User: My target is methylated-DNA--[protein]-cysteine S-methyltransferase: MNSFYESCYKVLKKVPKGKVTTYKEIARALGSKAYRAVGTAMNKNPYAPIVPCHRVINSNGELGGFASGLKNKIKILKSEGIEIKNNKIDLNKYFYKLK

The starting minibinder is: MSREERRKALKELLKDPKYKRIVEIAEKSGSIEKQKRKFKKLESEKYRKNLKEIAELAIKSVEEIDPEVMPPSDLASYALMSEYLAKLIVEEEQ

Co-folded model of the target and the binder:
């Protein structure tokens, strides 16, 4: 098990239903600039959906990738009460700061 | 959550009607067998870190999961992990 991935999961599990975080924010919380490695950690998440990798998006508000496909990510996020317009989420409304 | 509360809650999770619905959908979709291969890989990596924290999240997650929305592959992963955690924590921490 990659220890960097486990660190990502440890901070990600704190993001509540109805909120999102970003790859950049997870990296920042870990003191790292390795946001692509964070993306890989999300894709390999062995604890999904318990550790909520569907709640991780790009810092520009775009949804990013998802292991089971973008359509599924949209469905889950909408079911959690998050508004999605033009495949973007308003981070001013839904961003959860890690700490 | 105390050790005993967590053990009891995991046992009760497996009996929860919503959990049973999750398993039913995952089985009907054929996702259980597909996800078993990924799950065995996780076991072979001897992952044991944070089992108590993951178990507590699994217990909370049953209320957050909508079985009609969550992808069957994720439902299967949840079911396999929850069953594994219940067996491991209940049987080994007895």
């Amino acid at each position: 098990m990659n220890s960097f991935y486990e660190s990502c999961y440890k901070v990600l599990k704190k993001v509540p239903k109805g909120k999102v975080t970003t790859y950049k924010e997870i990296a920042r919380a870990l003191g790292s600039k390795a946001y692509r490695a964070v993306g890989t950690a999300m894709n390999k998440n062995p604890y999904a959906p318990i550790v909520p990798c569907h709640r991780v998006i790009n810092s520009n508000g775009e949804l990013g990738g998802f292991a089971s496909g973008l359509k599924n990510k949209i469905k889950i996020l909408k079911s959690e009460g998050i508004e999605i317009k033009n495949n973007k989420i308003d981070l001013n409304k839904y961003f959860y700061k890690l700490k | 959550m105390s050790r005993e509360e967590r053990r009891k809650a995991l046992k009760e999770l497996l009996k929860d009607p919503k959990y049973k619905r999750i398993v039913e959908i995952a089985e009907k979709s054929g996702s259980i067998e597909k996800q078993k291969r990924k799950f065995k890989k996780l076991e072979s990596e001897k992952y044991r870190k944070n089992l108590k924290e993951i178990a507590e999240l699994a217990i909370k997650s049953v209320e957050e999961i909508d079985p009609e929305v969550m992808p069957p592959s994720d439902l299967a992963s949840y079911a396999l992990m929850s069953e594994y955690l219940a067996k491991l924590i209940v049987e080994e921490e007895q």

How does it sit on the target?

Expert: All structures and mutation effects here come from computational prediction, not measurement. The binder's fourth and fifth helices gather I54, L57, A58, Y78 and M81 around a largely nonpolar target loop carrying Y47, P49 and I50. Between those helices, binder V69, M70 and P71 reach the target's helix around I76. Binder E53 and E64 form salt bridges with target K13 and R55. The binder has its own Y47, which lies against target M1, E6 and Y47.

User: Does the variant with S61D, E64S, V69K and Y78P enhance binding?

Expert: No, predicted binding falls sharply, and no reliable pose emerges. Previously, binder S61 grazed target I50, E64 paired with R55, V69 met K75 and S79, and Y78 covered P49 and I50. Proline may disrupt the fifth helix, but the four effects cannot be separated.

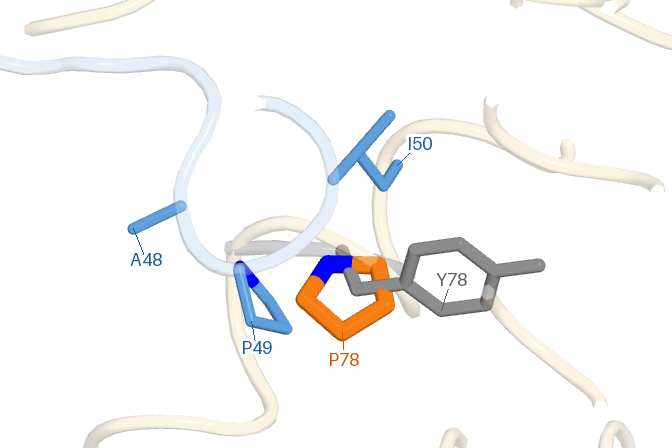
Y78P near target A48, P49 and I50, with the old side chain gray, the new one orange and target residues blue. These views use one predicted model apiece and draw its polar contacts as dashes; the discussion ignores those that don't recur across predictions.

User: Do N50F, E64K, V69K and Y78F strengthen the binder's hold?

Expert: No, modelled binding is far weaker than the starting design's, again without a dependable pose. Binder N50 had only brushed target E6. The new lysines may be repelled by target R55 and K75, so the loss cannot be pinned on either phenylalanine.

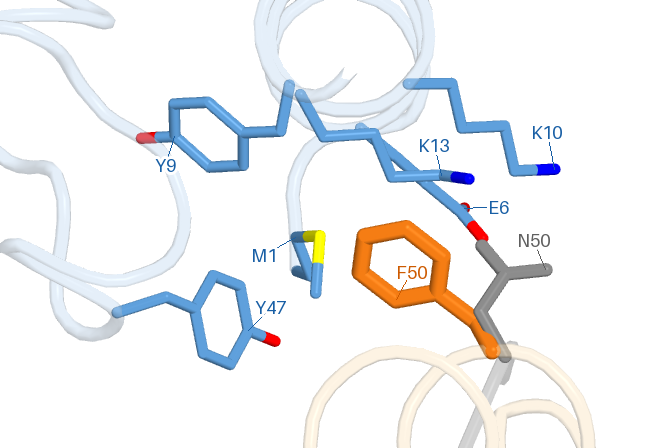
N50F near target E6, Y9, K10 and K13.

User: After E53Y and A58F, does binding go down?

Expert: Yes, it is predicted to go down. In the fourth helix, Y53 gives up the salt bridge to target K13. F58 reaches target Y47 as well as I50, but binder L42 loses target P46 and binder M81 loses I50. Either the missing charge or the added bulk could be responsible.

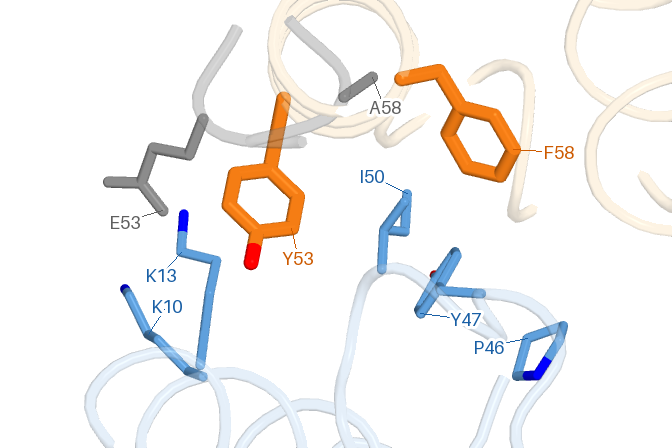
A58F and E53Y with target K10, K13, Y47 and I50.

User: Claim: the Y47W and E53Q variant binds better than the starting design. Agree or disagree?

Expert: Disagree; it is expected to bind worse. The binder's loop tryptophan keeps target Y47 but loses M1 and E6, while Q53 replaces the salt bridge to target K13 with a hydrogen bond. Both changes could contribute.

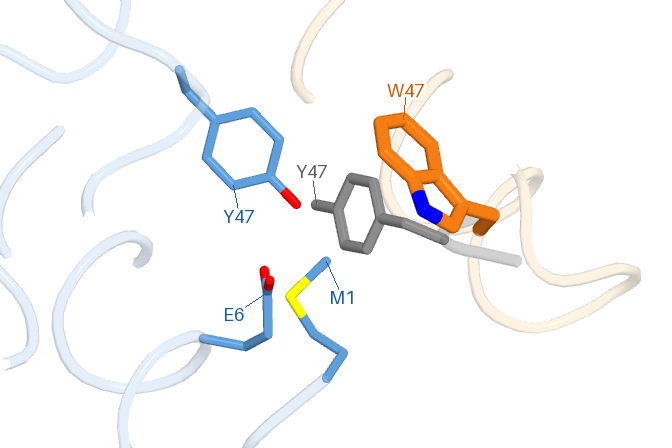
Binder Y47W beside target M1, E6 and Y47.

User: Does K38R enhance binding?

Expert: Yes, it enhances predicted binding, giving the best design so far. In the third helix, K38 had no stable contact. Arginine hydrogen-bonds to the backbone of target K44 and N45 and rests against P46. Its broad guanidinium group probably engages backbone oxygens more readily than lysine's single amine.

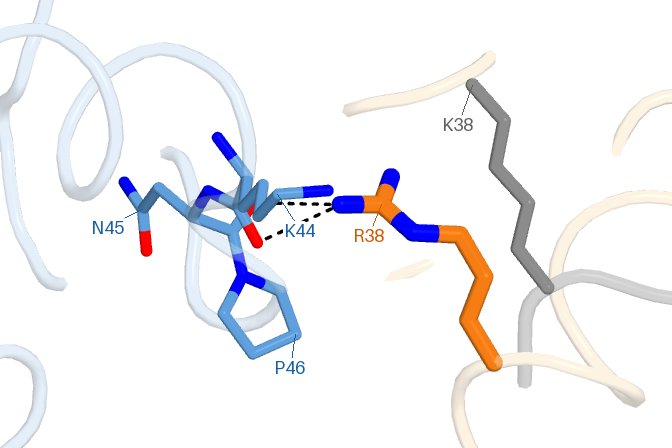
K38R beside target K44, N45 and P46.

User: With R38 kept, do Y47W and V69W strengthen the hold?

Expert: No, computed binding gets much weaker. Binder W47 still touches target M1 but loses tyrosine's hydrogen bond to its backbone. W69 keeps target K75 and S79 but loses I76, and neighbouring binder M70 and P71 also shed contacts. Tryptophan may be too bulky for one or both loops.

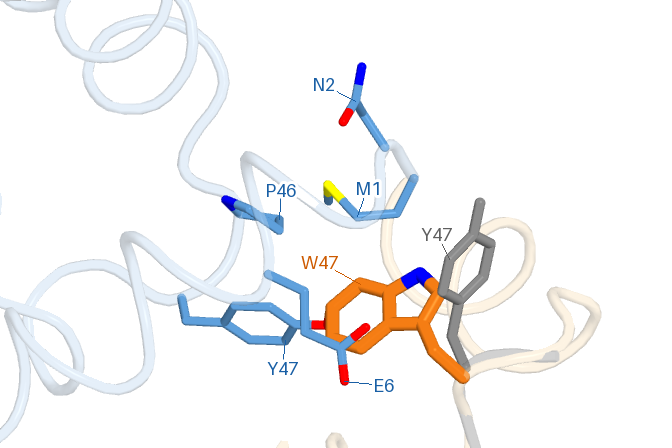
Binder Y47W near target M1, E6 and Y47.

User: After L42W, N50M, V69Y and D74L, does binding drop?

Expert: Yes, predicted binding drops steeply. Binder W42 trades target Y47 for M1, M50 loses the hydrogen bond to target E6, and Y69 loses I76. L74 touches target A48 and P49 just as aspartate did. The lost contacts may matter, but no mutation is isolated.

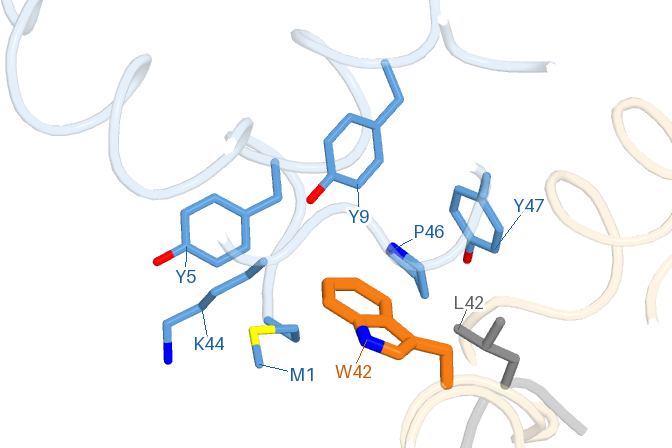
L42W near target M1, P46 and Y47.

User: Claim: N50Q with M81I beats the best design so far. Agree or disagree?

Expert: Agree, it is predicted to bind better, and both mutations join R38. In the fourth helix, N50 already hydrogen-bonded to target E6; the longer glutamine also reaches that residue's backbone. In the fifth, I81 keeps methionine's contacts with target Y47 and I50. Binder L57 also regains target K13, and E64 regains K17 and R55. Either mutation could drive the gain.

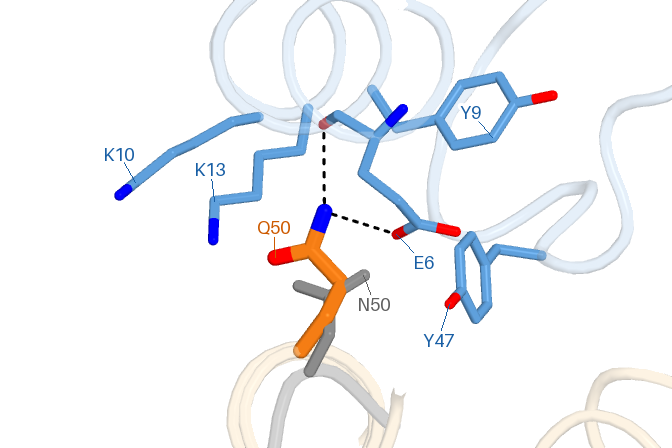
N50Q near target E6, Y9 and K10.

User: Does the variant with L42E, L51F, E68D and Y78Q enhance binding?

Expert: No, modelled binding is greatly reduced, and the pose is uncertain. Binder L51 and E68 had only skimmed the target, whereas L42 lay against target P46 and Y47, and Y78 against I50. Polar replacements at those two positions plausibly suit this nonpolar loop poorly.

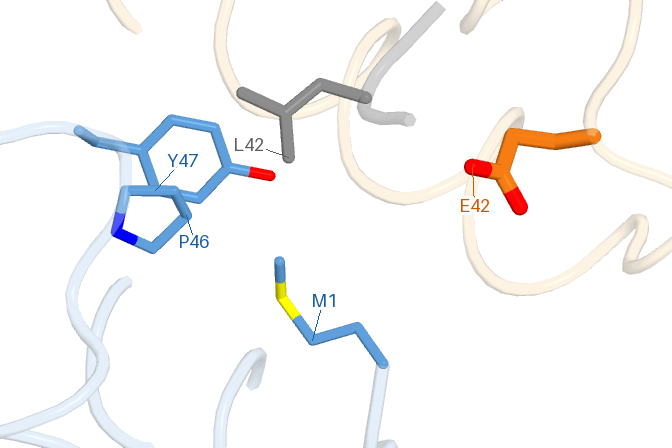
L42E, laid onto the earlier design's pose, near target M1, P46 and Y47.

User: Does Y78K alone strengthen the hold?

Expert: No, predicted binding gets far weaker. Lysine still touches target I50, but binder I81 loses its contact there. This suggests that tyrosine supports the packing around I50 in a way a flexible, charged chain cannot.

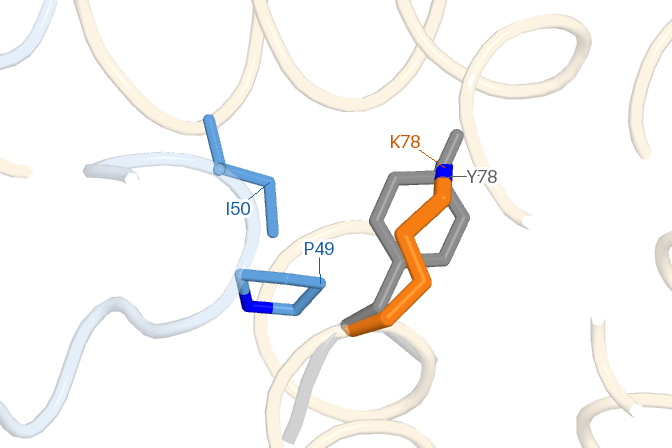
Y78K beside target P49 and I50.

User: After E45K, does binding go down?

Expert: No, it stays about level in the prediction, and the mutation is not kept. This binder loop position has no lasting target contact with either side chain, which probably explains why reversing its charge matters little.

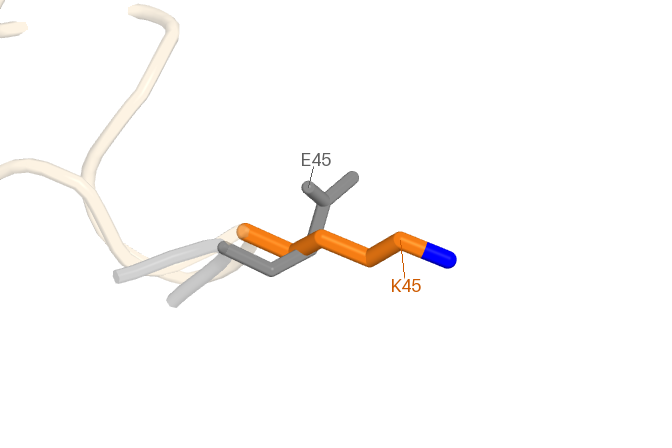
E45K, with no target residue close enough to draw.

User: Claim: combining L42A, E45K, M70Y and S82I beats the best design so far. Agree or disagree?

Expert: Agree, computed binding improves, and all four are carried forward. Binder A42 retains target P46 and Y47, Y70 retains P49 and I76, and neither K45 nor I82 makes steady contact. Binder R38 adds a hydrogen bond to target N43's backbone, and F39 reaches target Y47, although E64's contacts and binder Y47's bond to M1 lapse. The smaller alanine may let the third helix settle closer, but it is not tested alone.

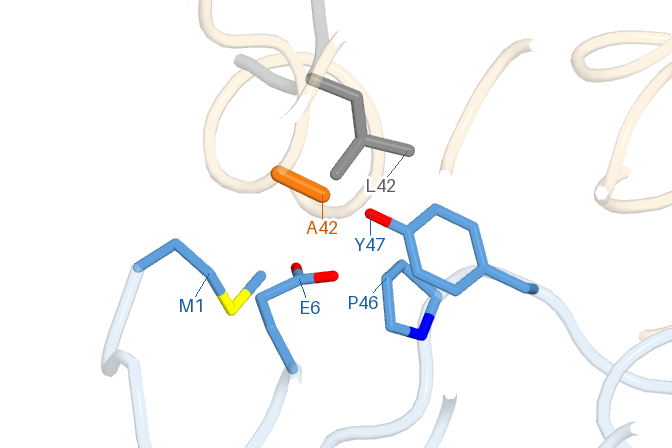
L42A near target P46 and Y47.

User: Does the variant with Q50T, E64A, Y78P and I81F enhance binding?

Expert: No, expected binding falls heavily, with no trustworthy pose. Binder E64 was only grazing target K17, but Q50 hydrogen-bonded to E6, and Y78 and I81 both met I50. Proline in the fifth helix is again one suspect among several.

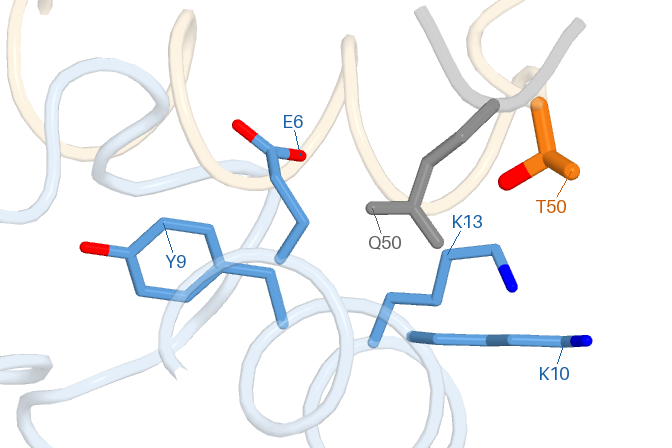
Q50T, laid onto the earlier design's pose, near target E6, Y9, K10 and K13.

User: Does Y78D strengthen the hold?

Expert: No, modelled binding becomes much weaker. Tyrosine rested on target I50, whereas the short aspartate scarcely reaches A48, P49 or I50. Binder R38 also loses its bond to target K44, and F39 leaves target Y47. As with lysine, a charged group seems a poor substitute for the ring.

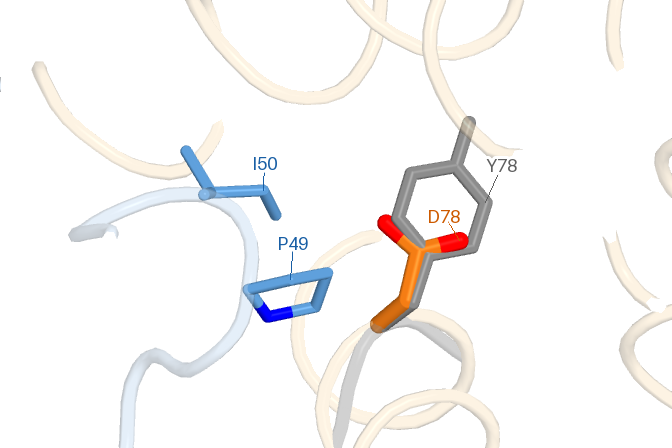
Y78D beside target P49 and I50.

User: After S77G, does binding decline?

Expert: No, predicted binding stays roughly level, and S77 is retained. Glycine removes this fifth-helix serine's hydrogen bonds to the backbone of target P46 and A48, while binder E64 regains target K17. The contacts do not clearly explain why the loss costs so little.

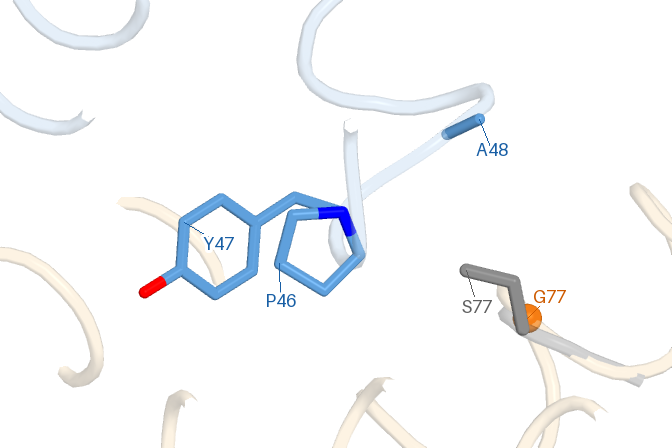
S77G near target P46, Y47 and A48.

User: Claim: Y70H binds better than the best design so far. Agree or disagree?

Expert: Disagree; it is predicted to be about equal, so Y70 stays. Histidine lies against target P49 and I76, as tyrosine and methionine did, suggesting that this loop position accepts several fairly large side chains.

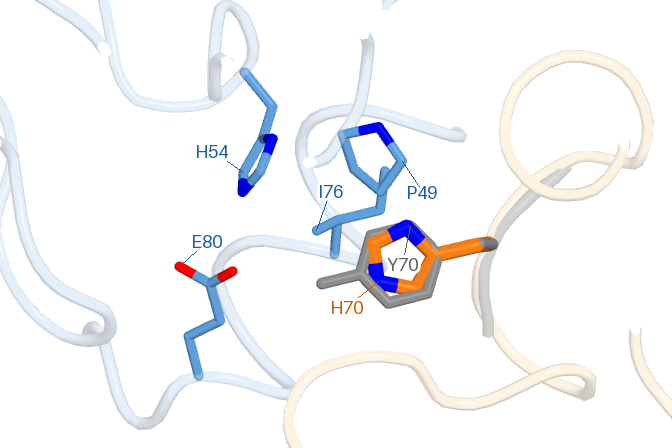
Y70H near target P49, H54, I76 and E80.

User: Which design comes out best overall?

Expert: The one carrying K38R, L42A, E45K, N50Q, M70Y, M81I and S82I. Its predicted binding is far better than the starting design's, and its interface is modelled with confidence.

Its sequence is: MSREERRKALKELLKDPKYKRIVEIAEKSGSIEKQKRRFKKAESKKYRKQLKEIAELAIKSVEEIDPEVYPPSDLASYALIIEYLAKLIVEEEQ

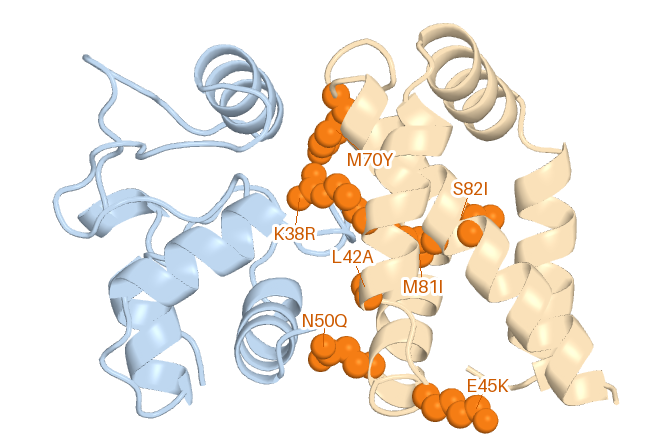
The whole final complex, with the target pale blue, the binder pale orange and side chains that differ from the start as orange spheres.

User: What does this target want from a binder?

Expert: The predictions favor nonpolar cover for the target loop from P46 to V51, supplied by binder F39, A42, L51, I54, L57, A58, Y78 and I81. Tyrosine at 78 has the clearest support, since lysine or aspartate alone is very costly.

Around that core, they favor arginine at binder position 38 to bond with the target backbone near K44, the one gain traced to a single mutation. Glutamine at 50 facing target E6 and glutamate at 53 facing K13 also appear useful, as does a compact valine at 69 against I76, though that evidence comes from combined mutations. Binder positions 45, 70 and 77 tolerate the substitutions tried.

The predictions argue against charge at binder position 78 and, less conclusively, against proline there, tryptophan at 47, lysine or large aromatics at 69, and giving up the salt bridge to target K13.